Student: The target is the bacterial ATP synthase subunit delta: MAPSSSEVAERYSEALFDLALENGELDAVERDLLSLEKALANSEDLRRLIKSPVFDNDTKQAGLVAVLERAAASRTVLNFARLLSANGRASALPGIIAAFNRRLAKHRGRVAAEAISAKPLTDEQERDLRSRLEAAVGKTVELSTQVDPSLLGGLIVKVGSRMIDSSLRTKLNRLQQTLKEA

The starting minibinder is: MKEYLEKILEAFKKFIKNAKEGKIDPEEEYELSKLVLKYAIKIIKELEEKDPELSKLLKKLIPAFMDYDEDRSDLIKDTDFEEDVEKLEKKIKE

The two are predicted to dock like this:
């Protein structure tokens, strides 16, 4: 079964993402792809270049590289454009950018978390809570703490979309008991 | 450059072996495709400059590999993919 255009975009975007991650270049590649996305949005000629079968792969490559060089793109993105053009896949570029951005957002998703406690958390308690939340969600947590003396349970935690799954709640219950017993 | 070419060659040879043995594993094929693309990105500019003939060979092999479907024997039987992989191996060993 031939891969769908979505599957092709996922393969190329994942390869680019893995390489950028290995090289510590995620920020640079993000900027380069954003610049290219803007160029595509603002230039009908560039969109035609990558989509039209009239242009051969060398012509598509030359145009893409010229745009990227003008934007001072990284070697990684320049080489990606060369490879994509050589493989006859320049037309997949918009889908590849979208897939890369989805993967990047997932990788960098900071999860906003709010902890509301009856008494101020100690520095150690705050560090422990952050660590447990990060382990449970698998992402960096932006933790803010607030004190509400009217709380009966000692700690309310809101994570991301405001839902705490049962596994996260179980892990937090032990900390809540510690805060009550202190 | 040679180490990345050898990794690409290994991926192609693994594909050929699997195709001949009738052992189709879509997850393995996907991972091989990502590795081939990743290593090709690393070397494409240098390869175009230093060995244009080898570059043309990879420009033929990579799209053939990437467009592979479940009828793997058709790629091996109906194209010169395996012959071209043999050419790649020979040029890498030079």
């Amino acid at each position: 079964m031939a891969p769908s255009s979505s599957e092709v975009a996922e393969r190329y975007s994942e390869a680019l993402f893995d390489l950028a991650l290995e090289n510590g270049e995620l920020d640079a590649v993000e900027r380069d792809l954003l610049s290219l996305e803007k160029a595509l949005a603002n230039s009908e000629d560039l969109r035609r270049l990558i989509k039209s079968p009239v242009f051969d792969n060398d012509t598509k490559q030359a145009g893409l590289v010229a745009v990227l060089e003008r934007a001072a793109a990284s070697r990684t993105v320049l080489n990606f454009a060369r490879l994509l053009s050589a493989n006859g896949r320049a037309s997949a570029l918009p889908g590849i950018i979208a897939a890369f951005n989805r993967r990047l957002a997932k990788h960098r998703g900071r999860v906003a978390a709010e902890a509301i406690s009856a008494k101020p958390l100690t520095d150690e308690q705050e560090r422990d809570l952050r660590s447990r939340l990060e382990a449970a969600v698998g992402k960096t947590v932006e933790l803010s703490t607030q004190v509400d003396p009217s709380l009966l349970g000692g700690l309310i935690v809101k994570v991301g979309s405001r839902m705490i799954d049962s596994s996260l709640r179980t892990k937090l219950n032990r900390l809540q008991q510690t805060l009550k017993e202190a | 450059m040679k180490e990345y070419l050898e990794k690409i060659l290994e991926a192609f040879k693994k594909f050929i072996k699997n195709a001949k043995e009738g052992k189709i594993d879509p997850e393995e094929e996907y991972e091989l495709s990502k590795l081939v693309l990743k290593y090709a990105i690393k070397i494409i500019k240098e390869l175009e400059e230093k060995d244009p003939e080898l570059s043309k060979l990879l420009k033929k092999l990579i799209p053939a590999f990437m467009d592979y479907d479940e009828d793997r024997s058709d790629l091996i039987k109906d194209t010169d993919f395996e012959e071209d992989v043999e050419k790649l191996e020979k040029k890498i060993k030079e």

Tutor: Every structure and outcome here reflects how a prediction model sees the interface, and none is a laboratory measurement.

Student: What does Ser33Ala do, in the binder's second helix?

Tutor: Ser33 has no steady contact with the target, and predicted binding is essentially unchanged. Alanine makes none either, so the hydroxyl seems dispensable here. The starting sequence remains the working design.

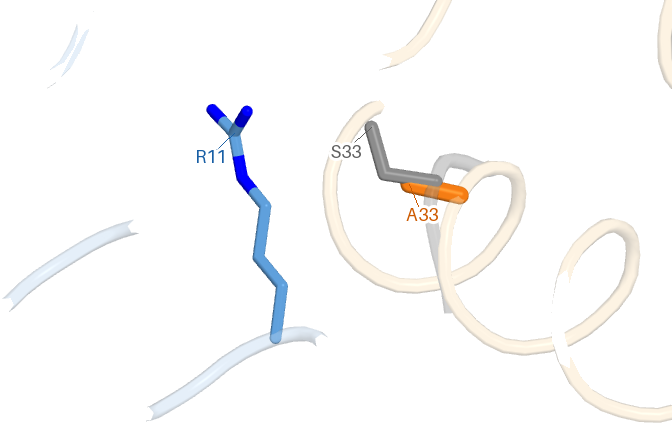
Ser33Ala near target Arg11, with the old side chain gray, the new one orange and target residues blue. In every panel, a dashed line is a polar contact in that particular model; only those that persist from model to model count as bonds in the text.

Student: How about Leu37Asn, Lys38Arg, Ala40Glu and Glu70Tyr together?

Tutor: Binder Leu37 rests against target Arg11, Tyr12 and Ala15. Lys38 lies along target Leu19 and forms a salt bridge with Glu22, Ala40 meets target Leu83, and Glu70 has no regular partner. The predicted effect is strongly negative, with no reliable placement of the binder. Putting polar groups at 37 and 40, against a largely hydrophobic surface, may be costly, though no single substitution can be blamed.

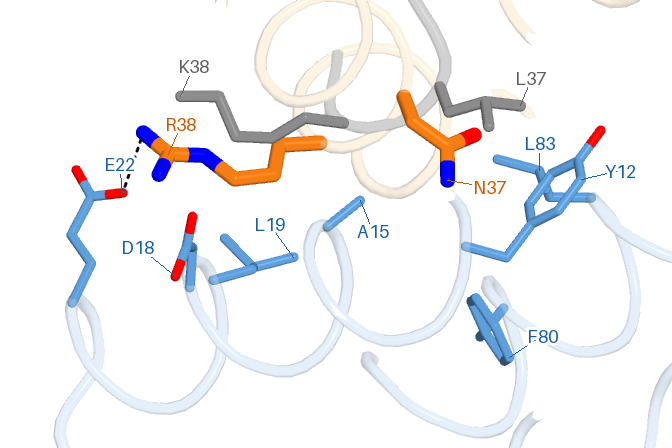
Leu37Asn and Lys38Arg near target Tyr12, Ala15, Leu19 and Glu22.

Student: And Leu37Gln and Ala40Gly, with Met66Asp and Glu70Asp in the third helix?

Tutor: Binder Met66 leans on target Arg11 and shares a backbone hydrogen bond with it; the other three sit as before. This candidate comes out behind in the prediction. Gln37 loses target Ala15 and Gly40 only grazes Leu83. Asp66 hydrogen-bonds to target Tyr12 and, through a backbone interaction, Arg89, while Asp70 brushes Met1. Thinner hydrophobic packing plausibly outweighs the new bonds.

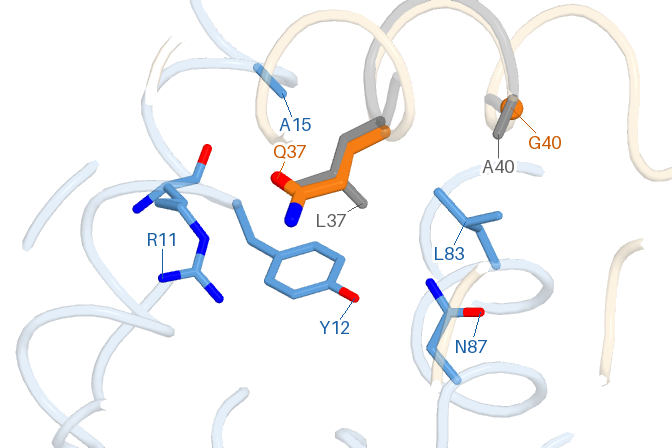
Leu37Gln and Ala40Gly near target Arg11, Tyr12, Ala15 and Leu83.

Student: What if Glu70Arg reverses that charge?

Tutor: Binder Glu70 has no lasting partner, and the prediction is about level. Arginine finds none either, which probably explains why its charge matters little. The working design stays.

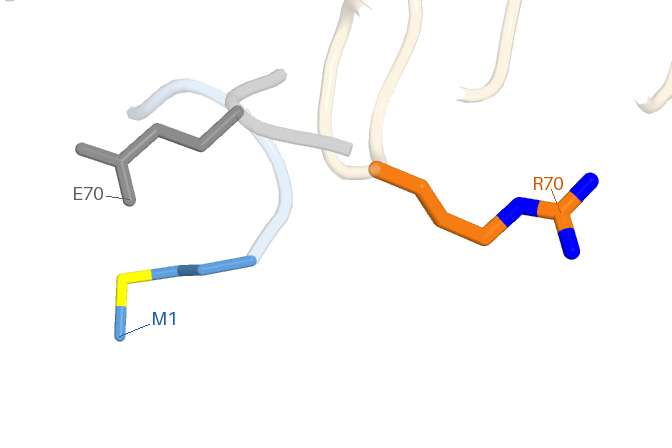
Glu70Arg near target Met1, with the old binder laid onto the new pose.

Student: What about Ser33Phe, Leu37Ala, Tyr68Leu and Asp69Phe?

Tutor: Ser33 and Tyr68 make no steady target contact, Leu37 covers the patch around target Tyr12, and Asp69 touches target Met1. The set is predicted to weaken binding. Both phenylalanines reach target Arg11, and Phe33 also meets Tyr12, but Ala37 hardly reaches the surface and binder Met66 loses Arg11. The added rings apparently cannot replace that packing.

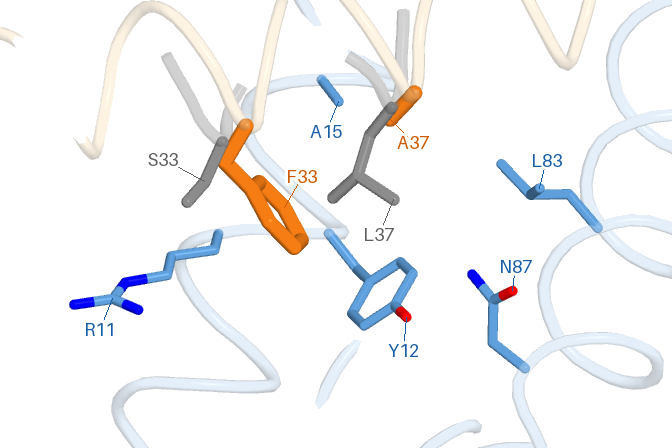
Leu37Ala and Ser33Phe near target Arg11, Tyr12, Ala15 and Leu83.

Student: How do Ile41Pro, Ile62Leu, Tyr68Ser and Asp69Leu fare?

Tutor: Binder Ile41 nestles among target Leu19, Asn79, Phe80 and Leu83, with a backbone hydrogen bond to Asn79. Ile62 skims target Leu83 and Asn87, Tyr68 has no partner, and Asp69 meets Met1. Predicted binding is greatly reduced, and no trustworthy complex emerges. Proline is the main suspect, since it removes a well-seated side chain and tends to kink helices, but it is not tested alone.

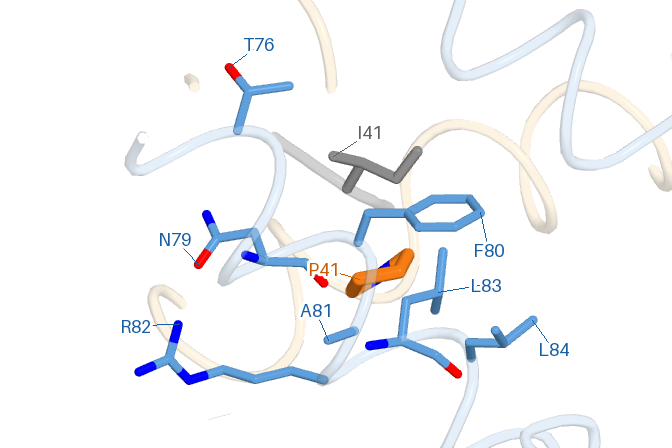
Ile41Pro near target Asn79, Phe80 and Leu83, with the variant laid onto the earlier design's pose.

Student: What happens with Lys45Ala?

Tutor: Binder Lys45 lies against target Arg82, putting like charges close together. Predicted binding stays about the same. Alanine still touches Arg82, so either the repulsion is mild or removing it is offset by losing the longer chain. Lysine is retained.

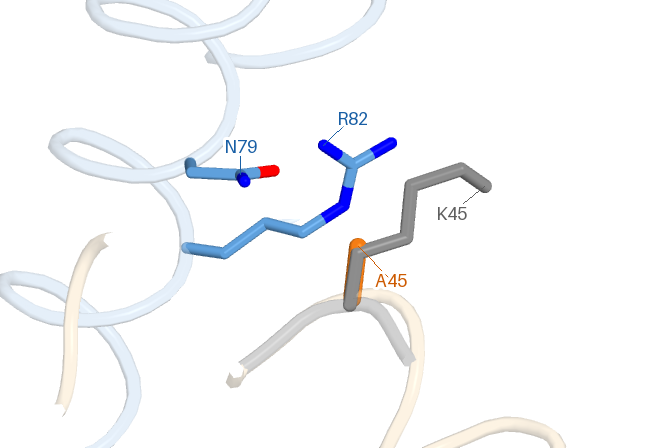
Lys45Ala near target Asn79 and Arg82.

Student: And Met66Asp paired with Arg72Pro?

Tutor: Met66 sits against target Arg11, while Arg72, in a binder loop, has no steady target contact. The pair comes out ahead in the prediction and becomes the working design. Asp66 keeps the backbone hydrogen bond to Arg11 and now touches and hydrogen-bonds to target Tyr12. A carboxylate should suit this arginine-flanked spot, so the earlier candidate with Asp66 may have suffered from its other substitutions. Pro72 makes no contact, but could contribute by stiffening the loop.

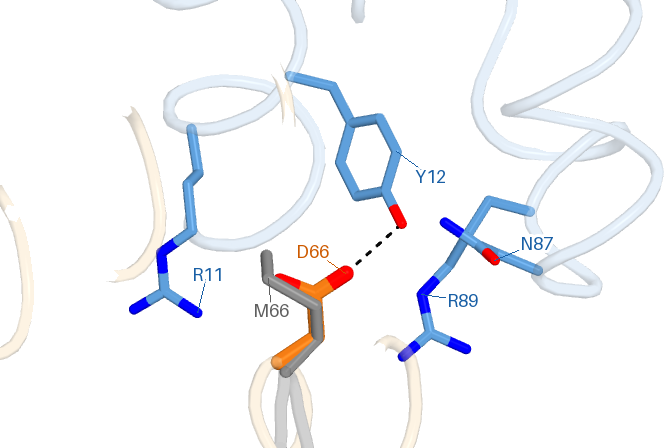
Met66Asp near target Arg11, Tyr12, Asn87 and Arg89.

Student: From there, what do Glu29Thr and Asp66Pro do?

Tutor: Binder Glu29 only grazes target Arg11, while Asp66 holds Arg11 and Tyr12. The predicted effect is negative. Thr29 has no stable contact, and Pro66 keeps the backbone bond to Arg11 but loses Tyr12. That fits a useful role for the carboxylate, although proline may also strain the helix.

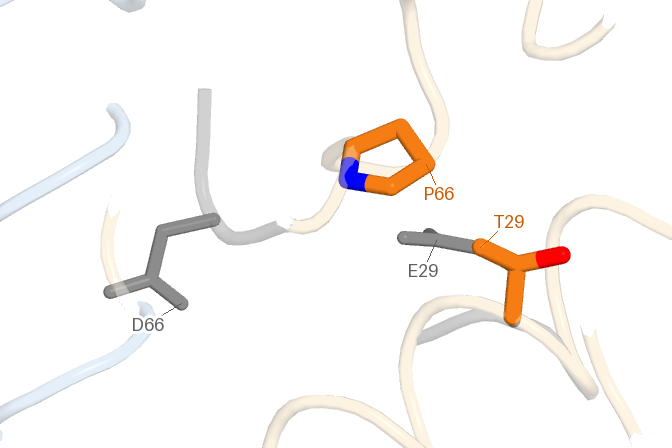
Asp66Pro and Glu29Thr, with the old binder laid onto the new pose and no target residue close enough to draw.

Student: What about Glu29Leu, Ala40Glu, Lys45Glu and Lys59Met?

Tutor: On the target, Glu29 brushes Arg11, Ala40 meets Leu83, Lys45 lies beside Arg82 and Lys59 touches Ala86. Together these are predicted to weaken binding. Yet Glu45 forms salt bridges with target Arg75 and Arg82, Glu40 hydrogen-bonds to Asn87, and Met59 keeps Ala86. Leu29 loses contact, as does the salt bridge from binder Lys42 to target Glu22. The contacts give no clear explanation, though burying a charge against Leu83 may cost more than the new bonds return.

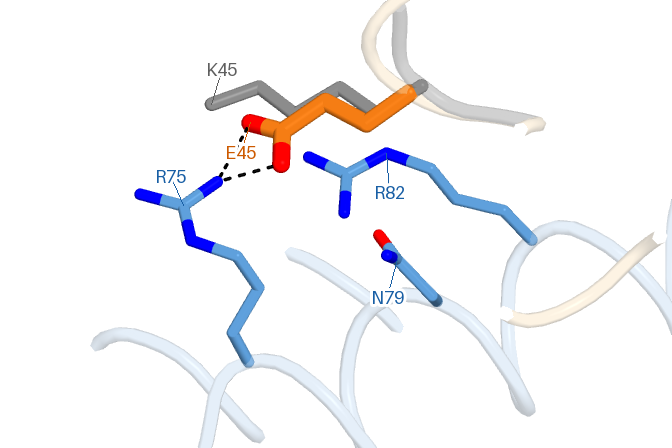
Lys45Glu near target Arg75, Asn79 and Arg82.

Student: And Ile44Met with Lys45Arg?

Tutor: Binder Ile44 fits against target Asn79, Arg82 and Leu83, with Lys45 next to Arg82. Predicted binding is reduced. Met44 retains only a glancing contact with Leu83, and Arg45 preserves the like-charge pairing. Losing isoleucine's compact fit seems the likelier cause.

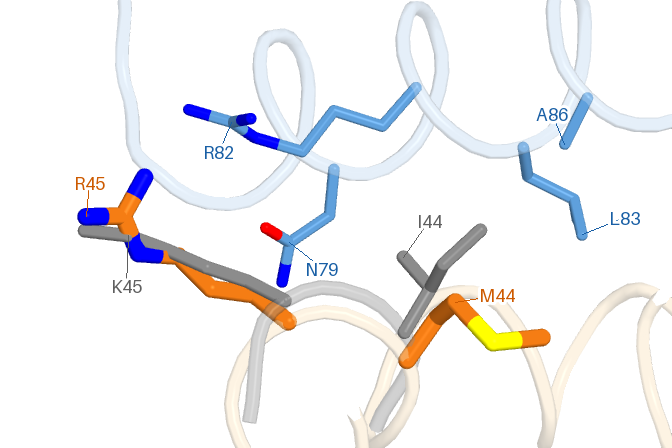
Lys45Arg and Ile44Met near target Asn79, Arg82, Leu83 and Ala86.

Student: What does Pro63Lys do?

Tutor: Pro63, in the binder's third helix, rests on target Asn87. The predicted effect is positive, and this becomes the working design. Lys63 keeps that contact and hydrogen-bonds to the Asn87 backbone. Binder Ser33 also gains a hydrogen bond to target Arg11, and Asp66 a backbone one with Arg89, while some contacts elsewhere lapse. Removing proline may let the helix settle better, so the benefit need not come from lysine's own bond.

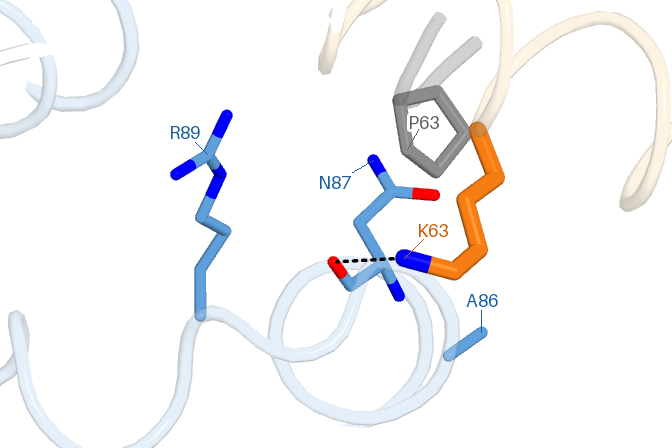
Pro63Lys near target Ala86, Asn87 and Arg89.

Student: How about Ile16Val, Lys34Val, Asp69Val and Lys77Glu?

Tutor: Binder Lys34 touches target Glu14 and Ala15 and forms salt bridges with Glu14 and Asp18. Asp69 now meets target Pro3, while Ile16 and Lys77 have no steady target contact. Predicted binding is improved, and all four enter the working design. Val34 gives up the salt bridges but sits against target Arg11, Glu14 and Ala15, and Val69 also reaches Arg11. Val16 and Glu77 stay off the interface. Nonpolar packing along the arginine's long side chain may be the gain, but the credit belongs to the group.

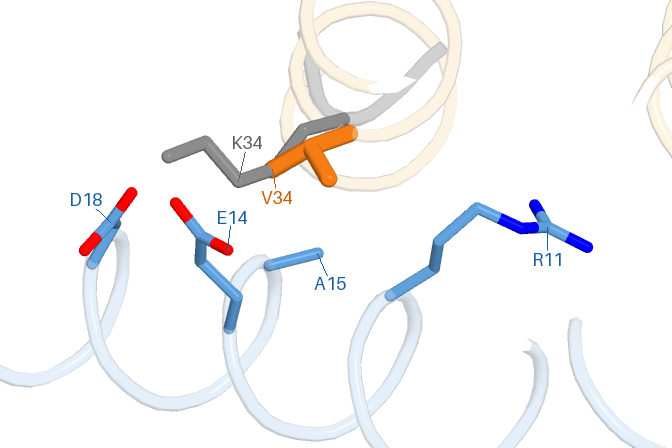
Lys34Val near target Arg11, Glu14, Ala15 and Asp18.

Student: What comes of Lys38Asp, Ile41Gly, Lys42Met and Lys45Glu?

Tutor: Binder Lys38 stretches over target Ala15, Asp18 and Leu19 to pair with Glu22. Ile41 sits among target Leu19, Asn79 and Phe80, Lys42 touches Leu19, and Lys45 neighbors Arg82. This candidate comes out far behind in the prediction, without a dependable binding position. Glycine would empty a hydrophobic site, and Asp38 would face acidic target residues; either could contribute.

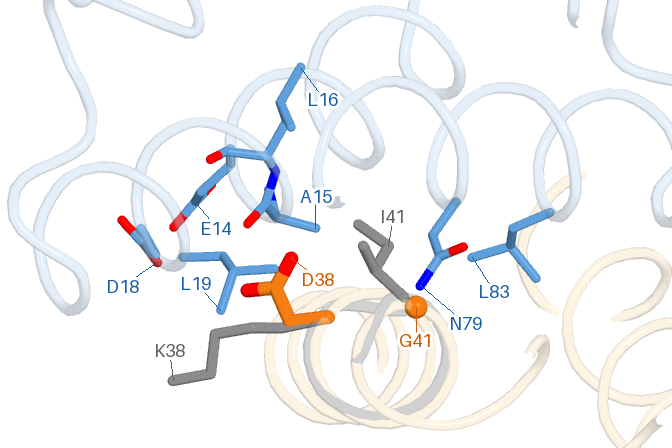
Lys38Asp and Ile41Gly near target Asp18, Leu19, Asn79 and Leu83, with the variant laid onto the earlier design's pose.

Student: And Tyr30Asp alone?

Tutor: Binder Tyr30 lies against target Glu7 and Arg11 and hydrogen-bonds to Glu14 and the Glu10 backbone. Predicted binding is roughly unchanged, even though Asp30 merely brushes Arg11. The contacts do not explain this tolerance. The working design keeps tyrosine.

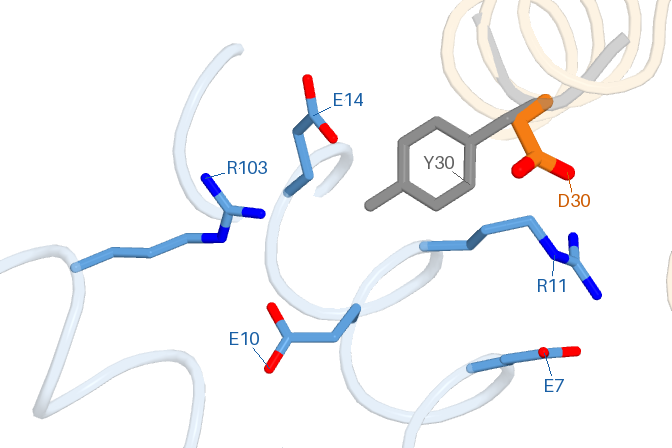
Tyr30Asp near target Glu7, Glu10, Arg11 and Glu14.

Student: What about Lys38Arg, Ala40Leu, Lys63Tyr and Asp66Leu?

Tutor: Lys38 pairs with target Glu22, Ala40 meets Leu83 and Lys63 touches Asn87. Binder Asp66 by now forms salt bridges with target Arg11 and Arg89, besides hydrogen-bonding to Tyr12. The combination is predicted to weaken binding sharply. Arg38 bridges target Asp18 and Glu22, and Leu40 keeps Leu83, but Tyr63 and Leu66 make only faint contact. Binder Asp67 also loses its salt bridge to Arg89. Dismantling this polar network is the likeliest cause.

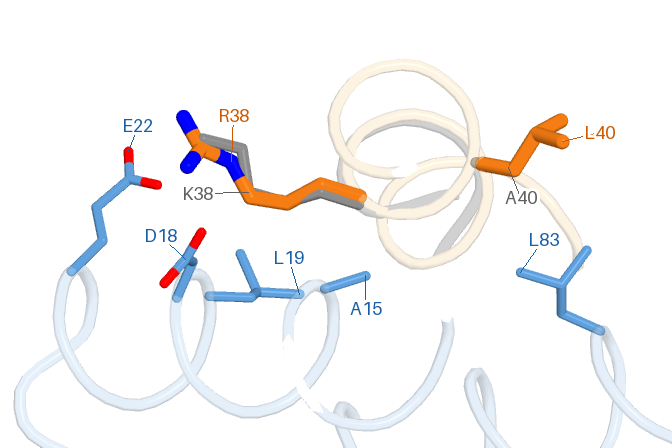
Lys38Arg and Ala40Leu near target Asp18, Leu19, Glu22 and Leu83.

Student: How does Glu70Asp fare by itself?

Tutor: Binder Glu70 now touches target Glu7, Val8 and Arg11, with a hydrogen bond to the Val8 backbone and a salt bridge to Arg11. The predicted effect is about neutral. Asp70 pairs with target Arg89 instead and stays near Glu7, so one salt bridge seems to stand in for another. Glutamate is kept.

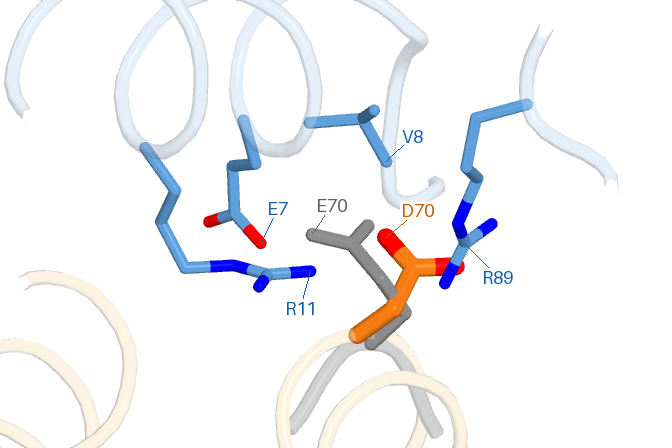
Glu70Asp near target Glu7, Val8, Arg11 and Arg89.

Student: Which design is best overall?

Tutor: The one carrying Ile16Val, Lys34Val, Pro63Lys, Met66Asp, Asp69Val, Arg72Pro and Lys77Glu. It comes out far ahead of the start in the prediction, with a confidently modelled interface.

Its sequence is: MKEYLEKILEAFKKFVKNAKEGKIDPEEEYELSVLVLKYAIKIIKELEEKDPELSKLLKKLIKAFDDYVEDPSDLIEDTDFEEDVEKLEKKIKE

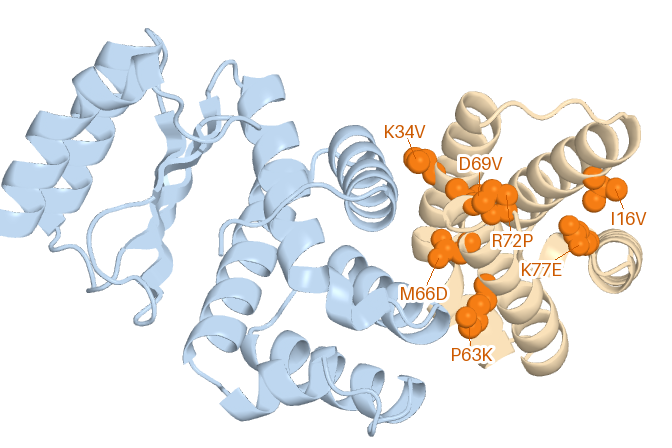
The final complex, with the target pale blue, the binder pale orange and side chains that differ from the start as orange spheres.

Student: So what does this target want from a binder?

Tutor: The predictions favor a hydrophobic face on the binder's second helix: Leu37, Ile41 and Ile44, with a small Ala40, covering target Tyr12, Leu19, Phe80 and Leu83. Beside it, they favor a positive side chain at 38 facing target Glu22, and accept valines at 34 and 69 against Arg11. On the third helix, they favor aspartate at 66, between target Arg11, Tyr12 and Arg89, and lysine over proline at 63. Binder positions 30, 33, 45 and 70 tolerate the single substitutions tried.

Avoid shrinking the hydrophobic face or making it polar, putting proline at 41 or 66, and trading Asp66 for leucine, though these warnings all rest on combined substitutions. Extra salt bridges do not by themselves guarantee better predicted binding.